The target is a DNA polymerase beta domain-containing protein from Thermaceae.

Target sequence: MLAILEEPLPGLAQQYGIKSLYLFGSTARDEASPDSDVDFLVRLAQPTFERYIGLKHALEDLLGCKVDLVSAKKVPAELRAHLEADALRLI

Starting minibinder sequence: QGEERLYFKIFNPGSNMKNPNSLFGYVEFDIDVKNKQSLKKFKKFIEEKIDRIEKLAKKADSEIIKKALKTAKEYLKKIEKYLDKLEQ

Structure prediction before any mutation:
């Protein structure tokens, strides 16, 4: 799953203005089932709906599964500590 | 400039994000309310979220879920007003 993202990620980062992207949840901790949604947290330089929905669909197309994309303007300290402990930073 | 952007923060239930008290259960973005195509796409997006939140509300008698549903419905009404202005 993550290997599929390696080549496209730099282009996605530039196209959508990705400041940071984390993989978290069940996929980040262990093997997800084939029907599991893949959880990402993104910070966008310009967090517009157009960029959010476009990125969500691009990730779904690349992975072939549903994506739960969380978008936050700020990463609170408590969320950042959780992400650093359990998440995989992709960008 | 004459651009008007509004901020939205919406409860986005998913496989791991069913609790409105979770910081991971929300999405945030701005939308240009003068962009008709963006508003139409956002309307469809929020209608889907309302549907998901309604299903959660039927499974649980939770005031927090009910508040999240009310907020999402208020956002839908707001977007519909902007769409009406642009379609005149």

All structures and binding outcomes here are computational predictions, and none has been measured.

The first variant, N12I/G14L/V27A, is a much better predicted binder than the start and becomes the running best. In a binder loop, L14 packs against target F24, which glycine did not reach. On the first strand, I12 only grazes the target, as asparagine did. On the second, A27 keeps target Y52 but gives up V70. The added hydrophobic contact at position 14 plausibly helps, although no swap is isolated.

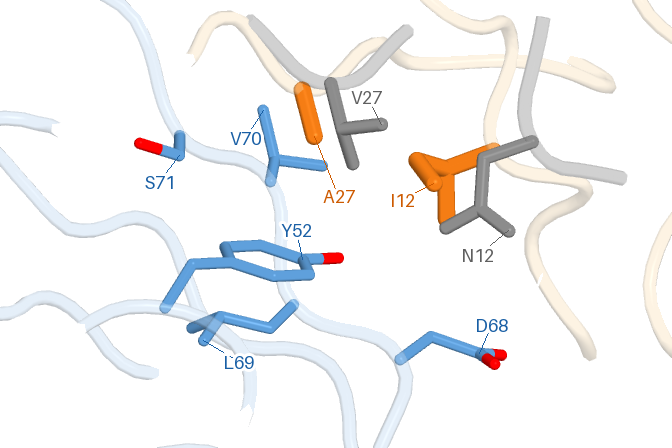
Binder swaps V27A and N12I near target Y52, D68, L69 and V70, with old side chains gray, new ones orange and target residues blue. Throughout, dashed lines are the polar contacts of just the one model drawn; some don't hold up in repeat predictions, and the text doesn't count them.

D30S/A68R leaves predicted binding about unchanged and is not kept. Binder position 30 hydrogen-bonds to target P47 and F49 through its backbone, which serine does as well as aspartate. Position 68, on the binder's second helix, has no steady target contact with either side chain.

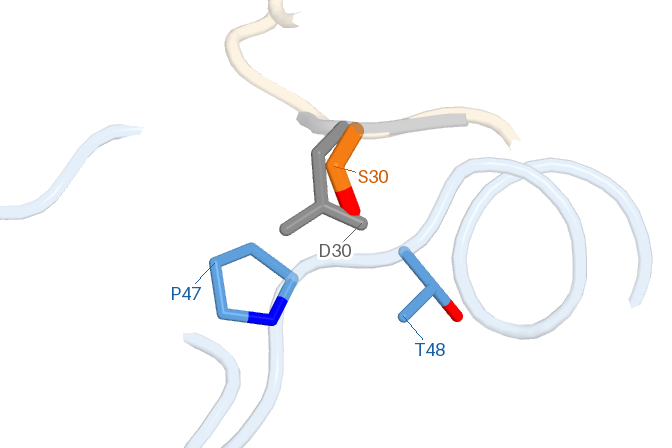
D30S beside target P47 and T48.

For L14M/S15R/K41Y, the predicted effect is negative. In the binder loop, M14 reaches target D39 and V70 as well as F24, and R15 trades packing on target D37 for a salt bridge to D68. On the first helix, Y41 adds target H57 to the F49 contact that lysine made. These added contacts do not explain the decline.

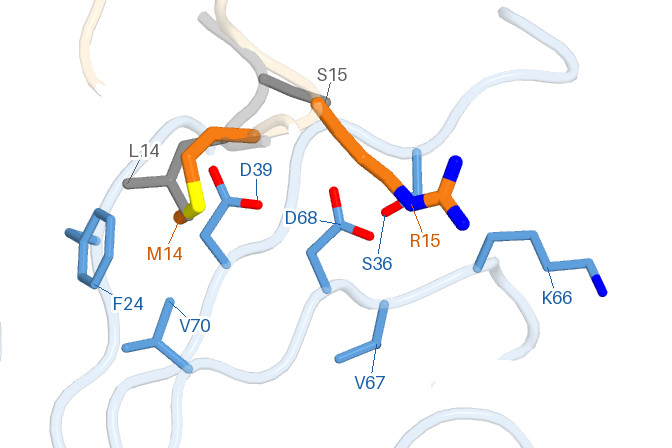
S15R and L14M among target F24, S36, D39, D68 and V70.

Y26W/F29Q/R52Y is expected to be a much weaker binder, and no reliable complex is modelled. In the running best, binder Y26 rests on target A72 and P76, F29 lies against target T48, F49 and Y52, and R52 pairs with target D37 and D68. Losing an aromatic ring at 29 and a positive charge at 52 could each be costly.

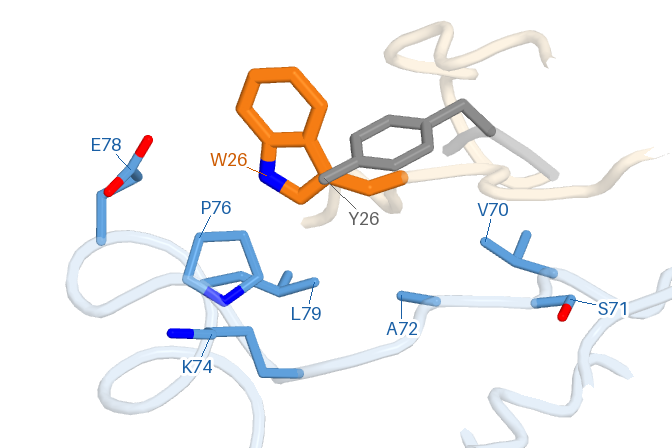
Y26W near target S71, A72, K74 and P76.

M17Y/L23V/S38L is a better predicted binder and becomes the running best. Loop residues M17 and L23 had no steady target contact. Y17 now packs against target F24, G25 and H82, while V23 brushes L79 and H82. On the first helix, L38 exchanges serine's hydrogen bond to target E50 for packing on F49 and E50. The surface newly covered by tyrosine is a possible source of the gain.

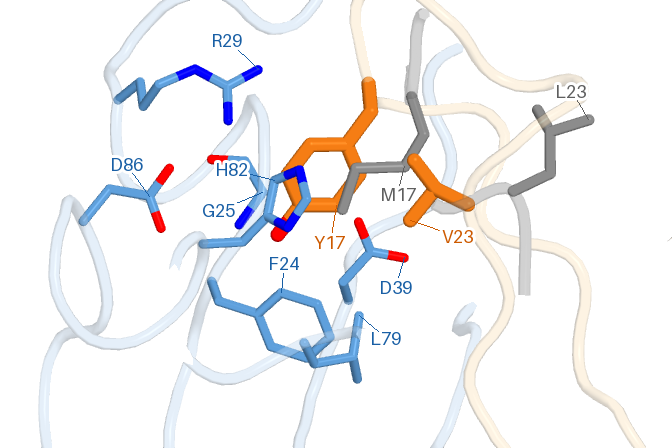
M17Y and L23V near target F24, G25, L79 and H82.

The predicted effect of Y26H/R52A is negative. Binder H26 preserves the backbone pairing with target S71, but loses tyrosine's packing on A72 and P76. Alanine at binder position 52 cannot form arginine's salt bridges to target D37 and D68. Either loss could account for the result.

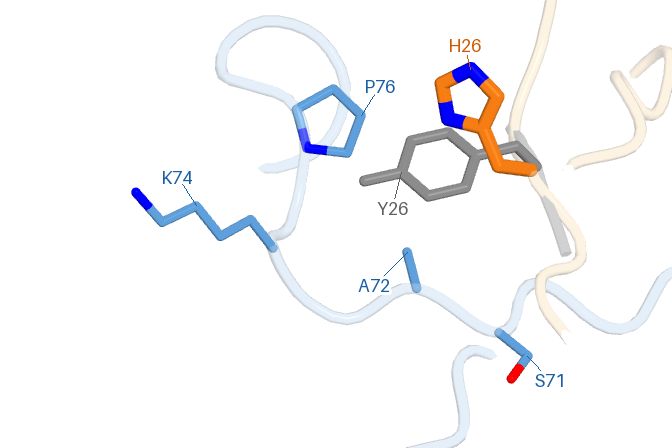
Y26H beside target S71, A72 and P76.

L14F/F29I/L38F is a far poorer predicted binder, with no dependable placement on the target. Binder L14 had fitted against target F24, D68 and L79, F29 against T48, F49 and Y52, and L38 against F49 and E50. All the replacements are hydrophobic, which suggests that size and shape matter at one or more of these sites.

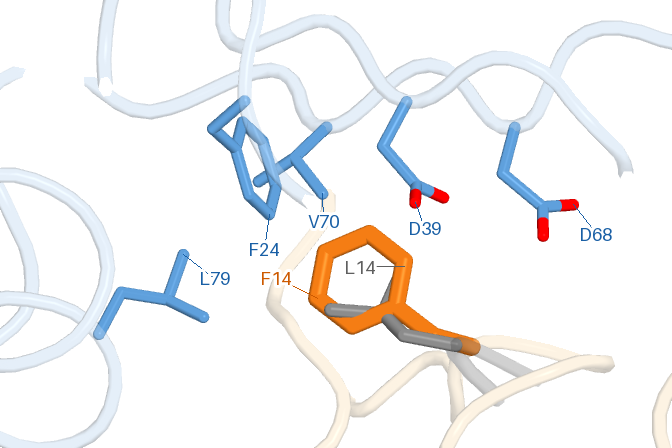
L14F near target F24, D68, V70 and L79.

With I12N/S15M/I31W, the predicted effect is strongly negative, and the binding arrangement is uncertain. Binder I12 had only light contact with target Y52, D68 and L69, as did S15 with D37 and D68. I31 packed on target F49 from the second strand. Tryptophan may be too bulky there, but the loss of hydrophobic character at 12 could also contribute.

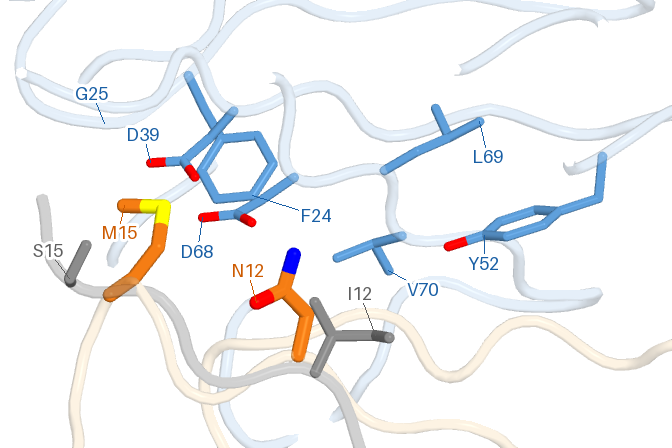
S15M and I12N laid onto the earlier design's pose, near target F24, D39, Y52 and D68.

Q1H/N16S/E80K makes no appreciable difference to predicted binding and is set aside. Binder positions 1 and 80 have no steady target contact before or after. In the loop, S16 retains asparagine's hydrogen bond to target D39, lets go of D37 and packs on S26, apparently an even exchange.

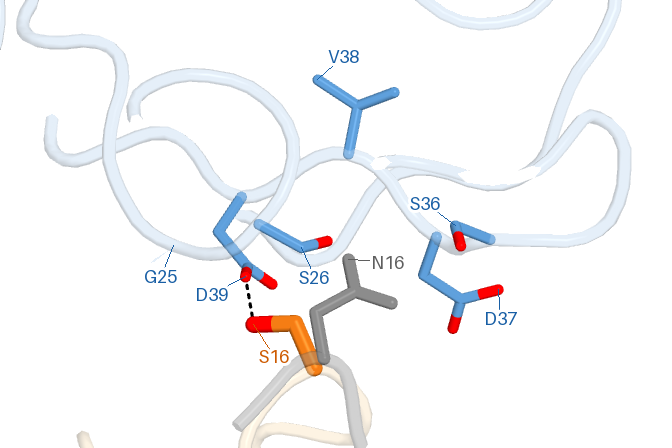
N16S near target S26, D37 and D39.

I31M/L38S/F45Y is expected to bind about as well as the running best, which stays in place. Binder M31 packs on target F49 as isoleucine did, and S38 regains its hydrogen bond to E50. On the first helix, Y45 keeps phenylalanine's contacts with target F49, Y52, I53 and K56 and adds a hydrogen bond to Y52. The result suggests that leucine at 38 is dispensable.

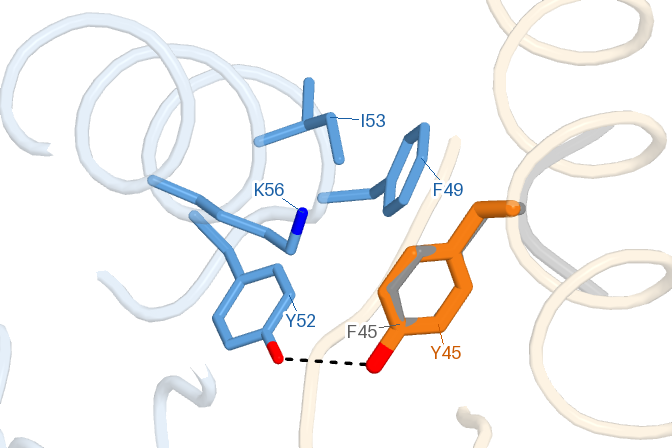
F45Y against target F49, Y52, I53 and K56.

G25Y/E28D/F45L is expected to be a much weaker binder. Binder L45 retains only target K56, leaving the F49, Y52 and I53 patch that both aromatic residues covered. On the second strand, Y25 hydrogen-bonds to target Y52, where glycine had only grazed V70 and L79. D28 keeps its backbone pairing with target S71 but loses glutamate's bond to the K73 backbone. Reduced hydrophobic coverage is a likely contributor.

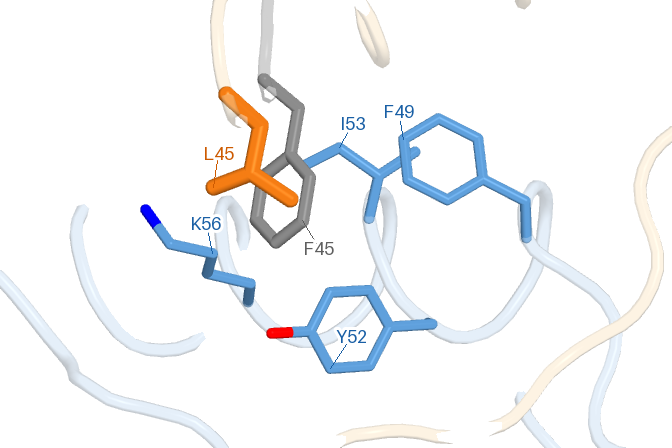
F45L beside target F49, Y52, I53 and K56.

N16H/D30N/L38F is a poorer predicted binder. Binder H16 loses asparagine's hydrogen bonds to target D37 and D39 and merely brushes R29 and H82. N30 preserves the backbone pairing and adds packing on target T48, while F38 extends to I53. The lost polar contacts at 16 seem to outweigh these additions.

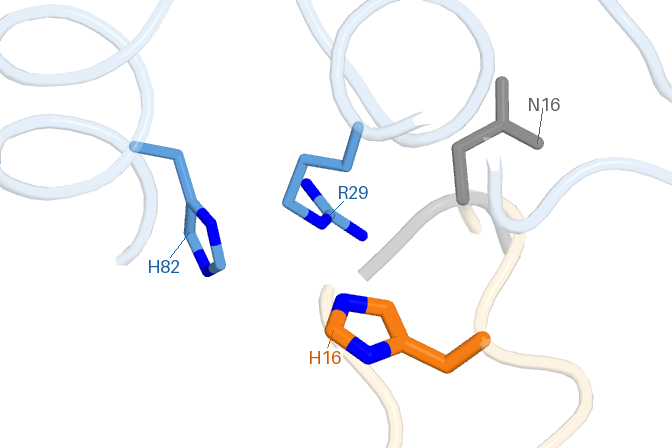
N16H near target R29 and H82, with the old binder laid onto the new pose.

The predicted effect of N16S/A68R is positive, and this variant becomes the running best. Binder S16 gives up target D37 but packs on G25 and S26, hydrogen-bonds to S26 and D39, and bonds to R29 through its backbone. R68 forms a salt bridge to target E78, which alanine could not, and the backbone of binder F24 also bonds to E78. Each swap appeared earlier in a neutral variant, so the benefit may depend on their combination or the surrounding sequence.

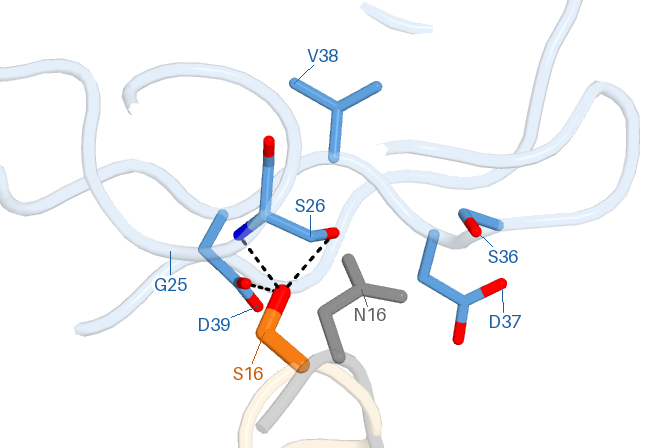
N16S near target G25, S26, D37 and D39.

S15K/F24L/D30S is a much poorer predicted binder. On the binder's second strand, L24 loses the backbone hydrogen bond to target E78 and only skims E78 and L79. K15 approaches target D35, D37 and D68 without forming a salt bridge. S30 keeps its backbone pairing, as it did when tolerated earlier, so position 15 or 24 is the likelier cause.

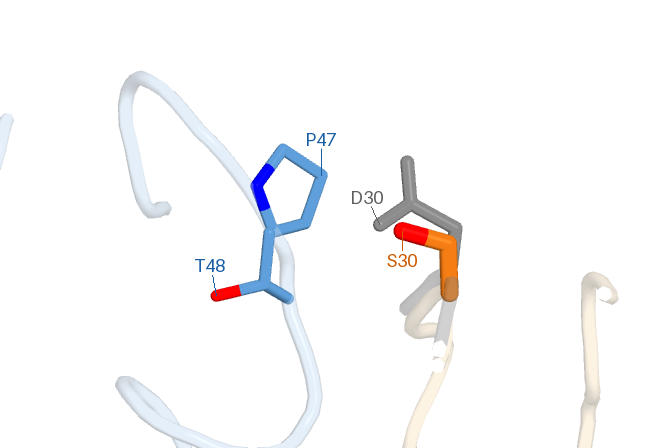
D30S next to target P47 and T48.

For S16T/Y26F/F42K, the predicted effect is strongly negative, and no trustworthy complex emerges. Threonine adds a methyl group where binder S16 fitted against target G25 and S26. Phenylalanine removes the hydroxyl from the ring lying on target A72 and P76. Lysine puts a charge where F42, on the binder's first helix, packed on target F49. Without a reliable structure, the cause remains open.

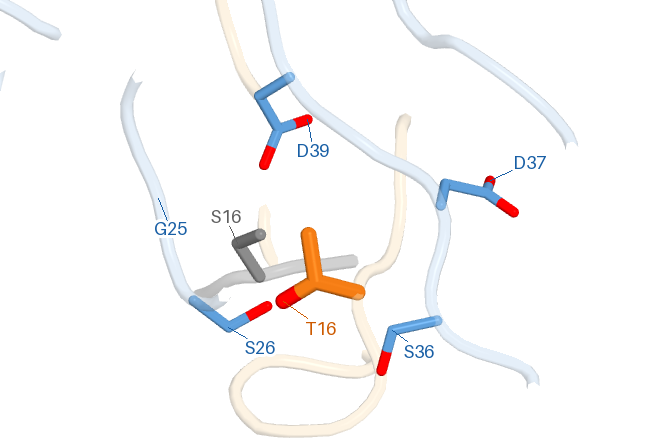
S16T laid onto the earlier design's pose, near target G25, S26 and D39.

R5Y/L14D is expected to be a far weaker binder. Binder D14 replaces leucine's packing on target F24, D68 and L79 with a negative charge close to D39 and D68, where repulsion is likely. Neighboring S16 and Y17 also lose contacts with target G25. On the first strand, Y5 forfeits arginine's salt bridge to target E50 and only grazes T48.

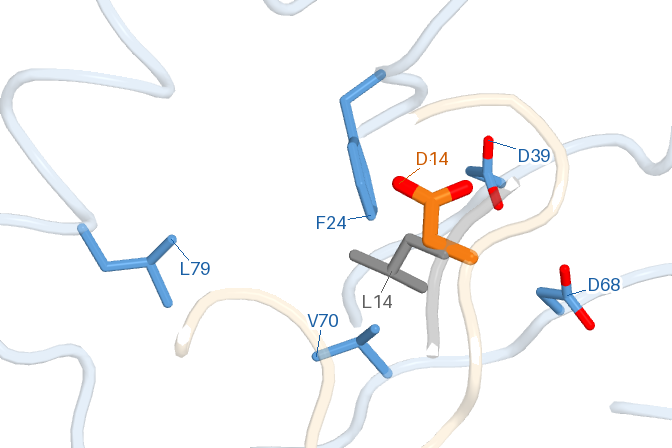
L14D among target F24, D39, D68 and L79.

F24L/K41R/L56A is a poorer predicted binder. Binder L24 packs on target E78 and L79 but again lacks the backbone bond to E78. R41 trades lysine's packing on target F49 for a hydrogen bond to H57, and binder position 56 has no steady contact either way. Both F24L variants decline, consistent with a preference for phenylalanine, though neither isolates it.

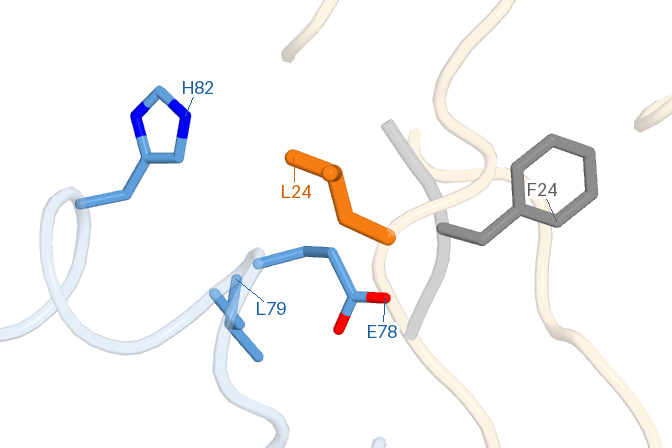
F24L near target E78, L79 and H82.

The predicted effect of F29W/I31Q/R68M is strongly negative. Binder W29 still meets target T48, F49 and Y52, and Q31 still meets F49, but neighboring D30 loses its backbone bond to F49, suggesting a disturbed strand. M68 cannot maintain the salt bridge to target E78, and the links from binder F24 to E78 and from R5 to E50 also disappear.

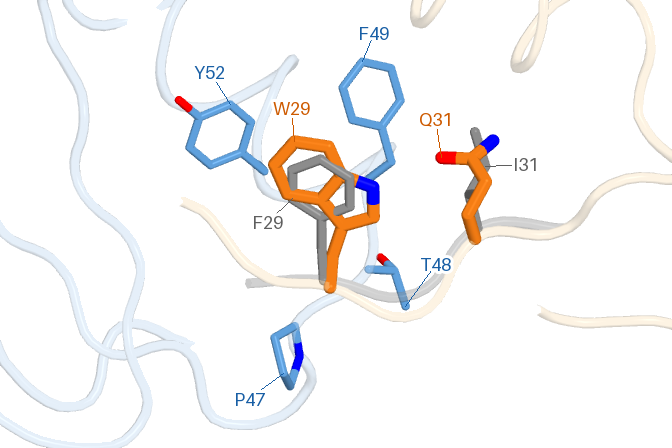
F29W and I31Q against target P47, T48, F49 and Y52.

A27N/F29T is expected to be a much weaker binder. Binder N27 still packs on target Y52, and T29 keeps phenylalanine's partners while adding P47, so the contacts at these positions do not explain the drop. Smaller or more polar side chains may cover this aromatic surface less well. Binder I12, L14 and S16 also lose contacts with target D68, L79 and R29, respectively.

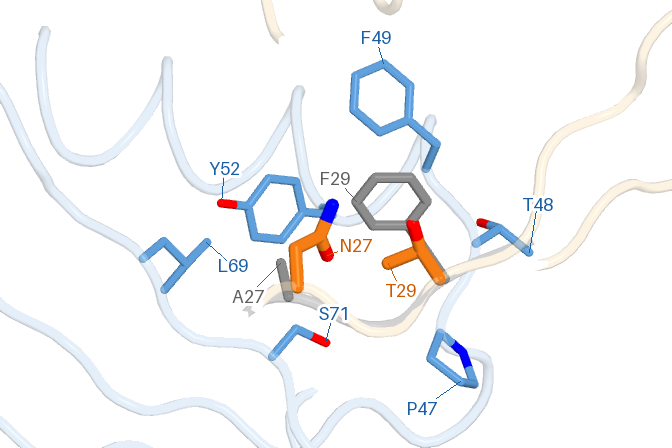
F29T and A27N near target P47, T48, F49 and Y52.

The best design overall carries N12I/G14L/N16S/M17Y/L23V/V27A/S38L/A68R. It is a much better predicted binder than the start, and its interface is modelled with confidence.

Final sequence: QGEERLYFKIFIPLSSYKNPNSVFGYAEFDIDVKNKQLLKKFKKFIEEKIDRIEKLAKKADSEIIKKRLKTAKEYLKKIEKYLDKLEQ

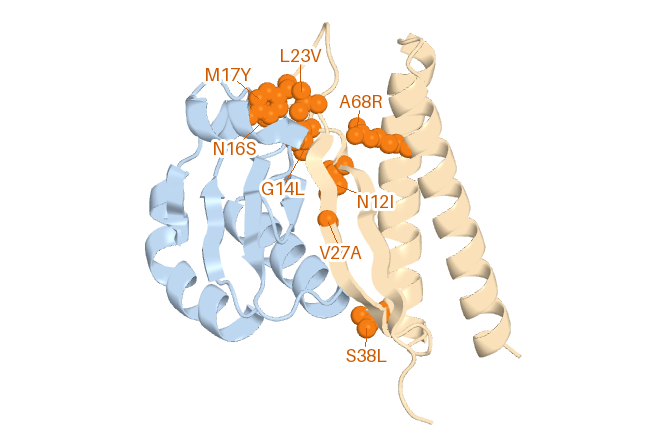
The whole final complex, with the target pale blue, the binder pale orange and side chains that differ from the start as orange spheres.

The predictions favor a binder strand whose backbone pairs with target S71 through positions 26 and 28, and with P47 and F49 through position 30. Alongside it, target F49 and Y52 call for hydrophobic cover: phenylalanine at binder positions 29 and 42, phenylalanine or tyrosine at 45, isoleucine or methionine at 31, and alanine at 27. Every variant that replaces binder F24, Y26 or F29 fares worse, though always with other swaps present.

In the binder loop, the favored arrangement has L14 and Y17 against target F24, with a small hydrogen-bonding serine at 16 beside target S26 and D39. The target's acidic residues are met by positive charges: binder R5 at E50, K49 at D68, R52 at D37 and D68, and R68 at E78. Binder positions 30 and 38 appear more tolerant. The predictions argue against an acidic residue at 14, larger side chains at 15 or 16, loss of the aromatic rings on target F49 and Y52, and removal of the arginines that form salt bridges.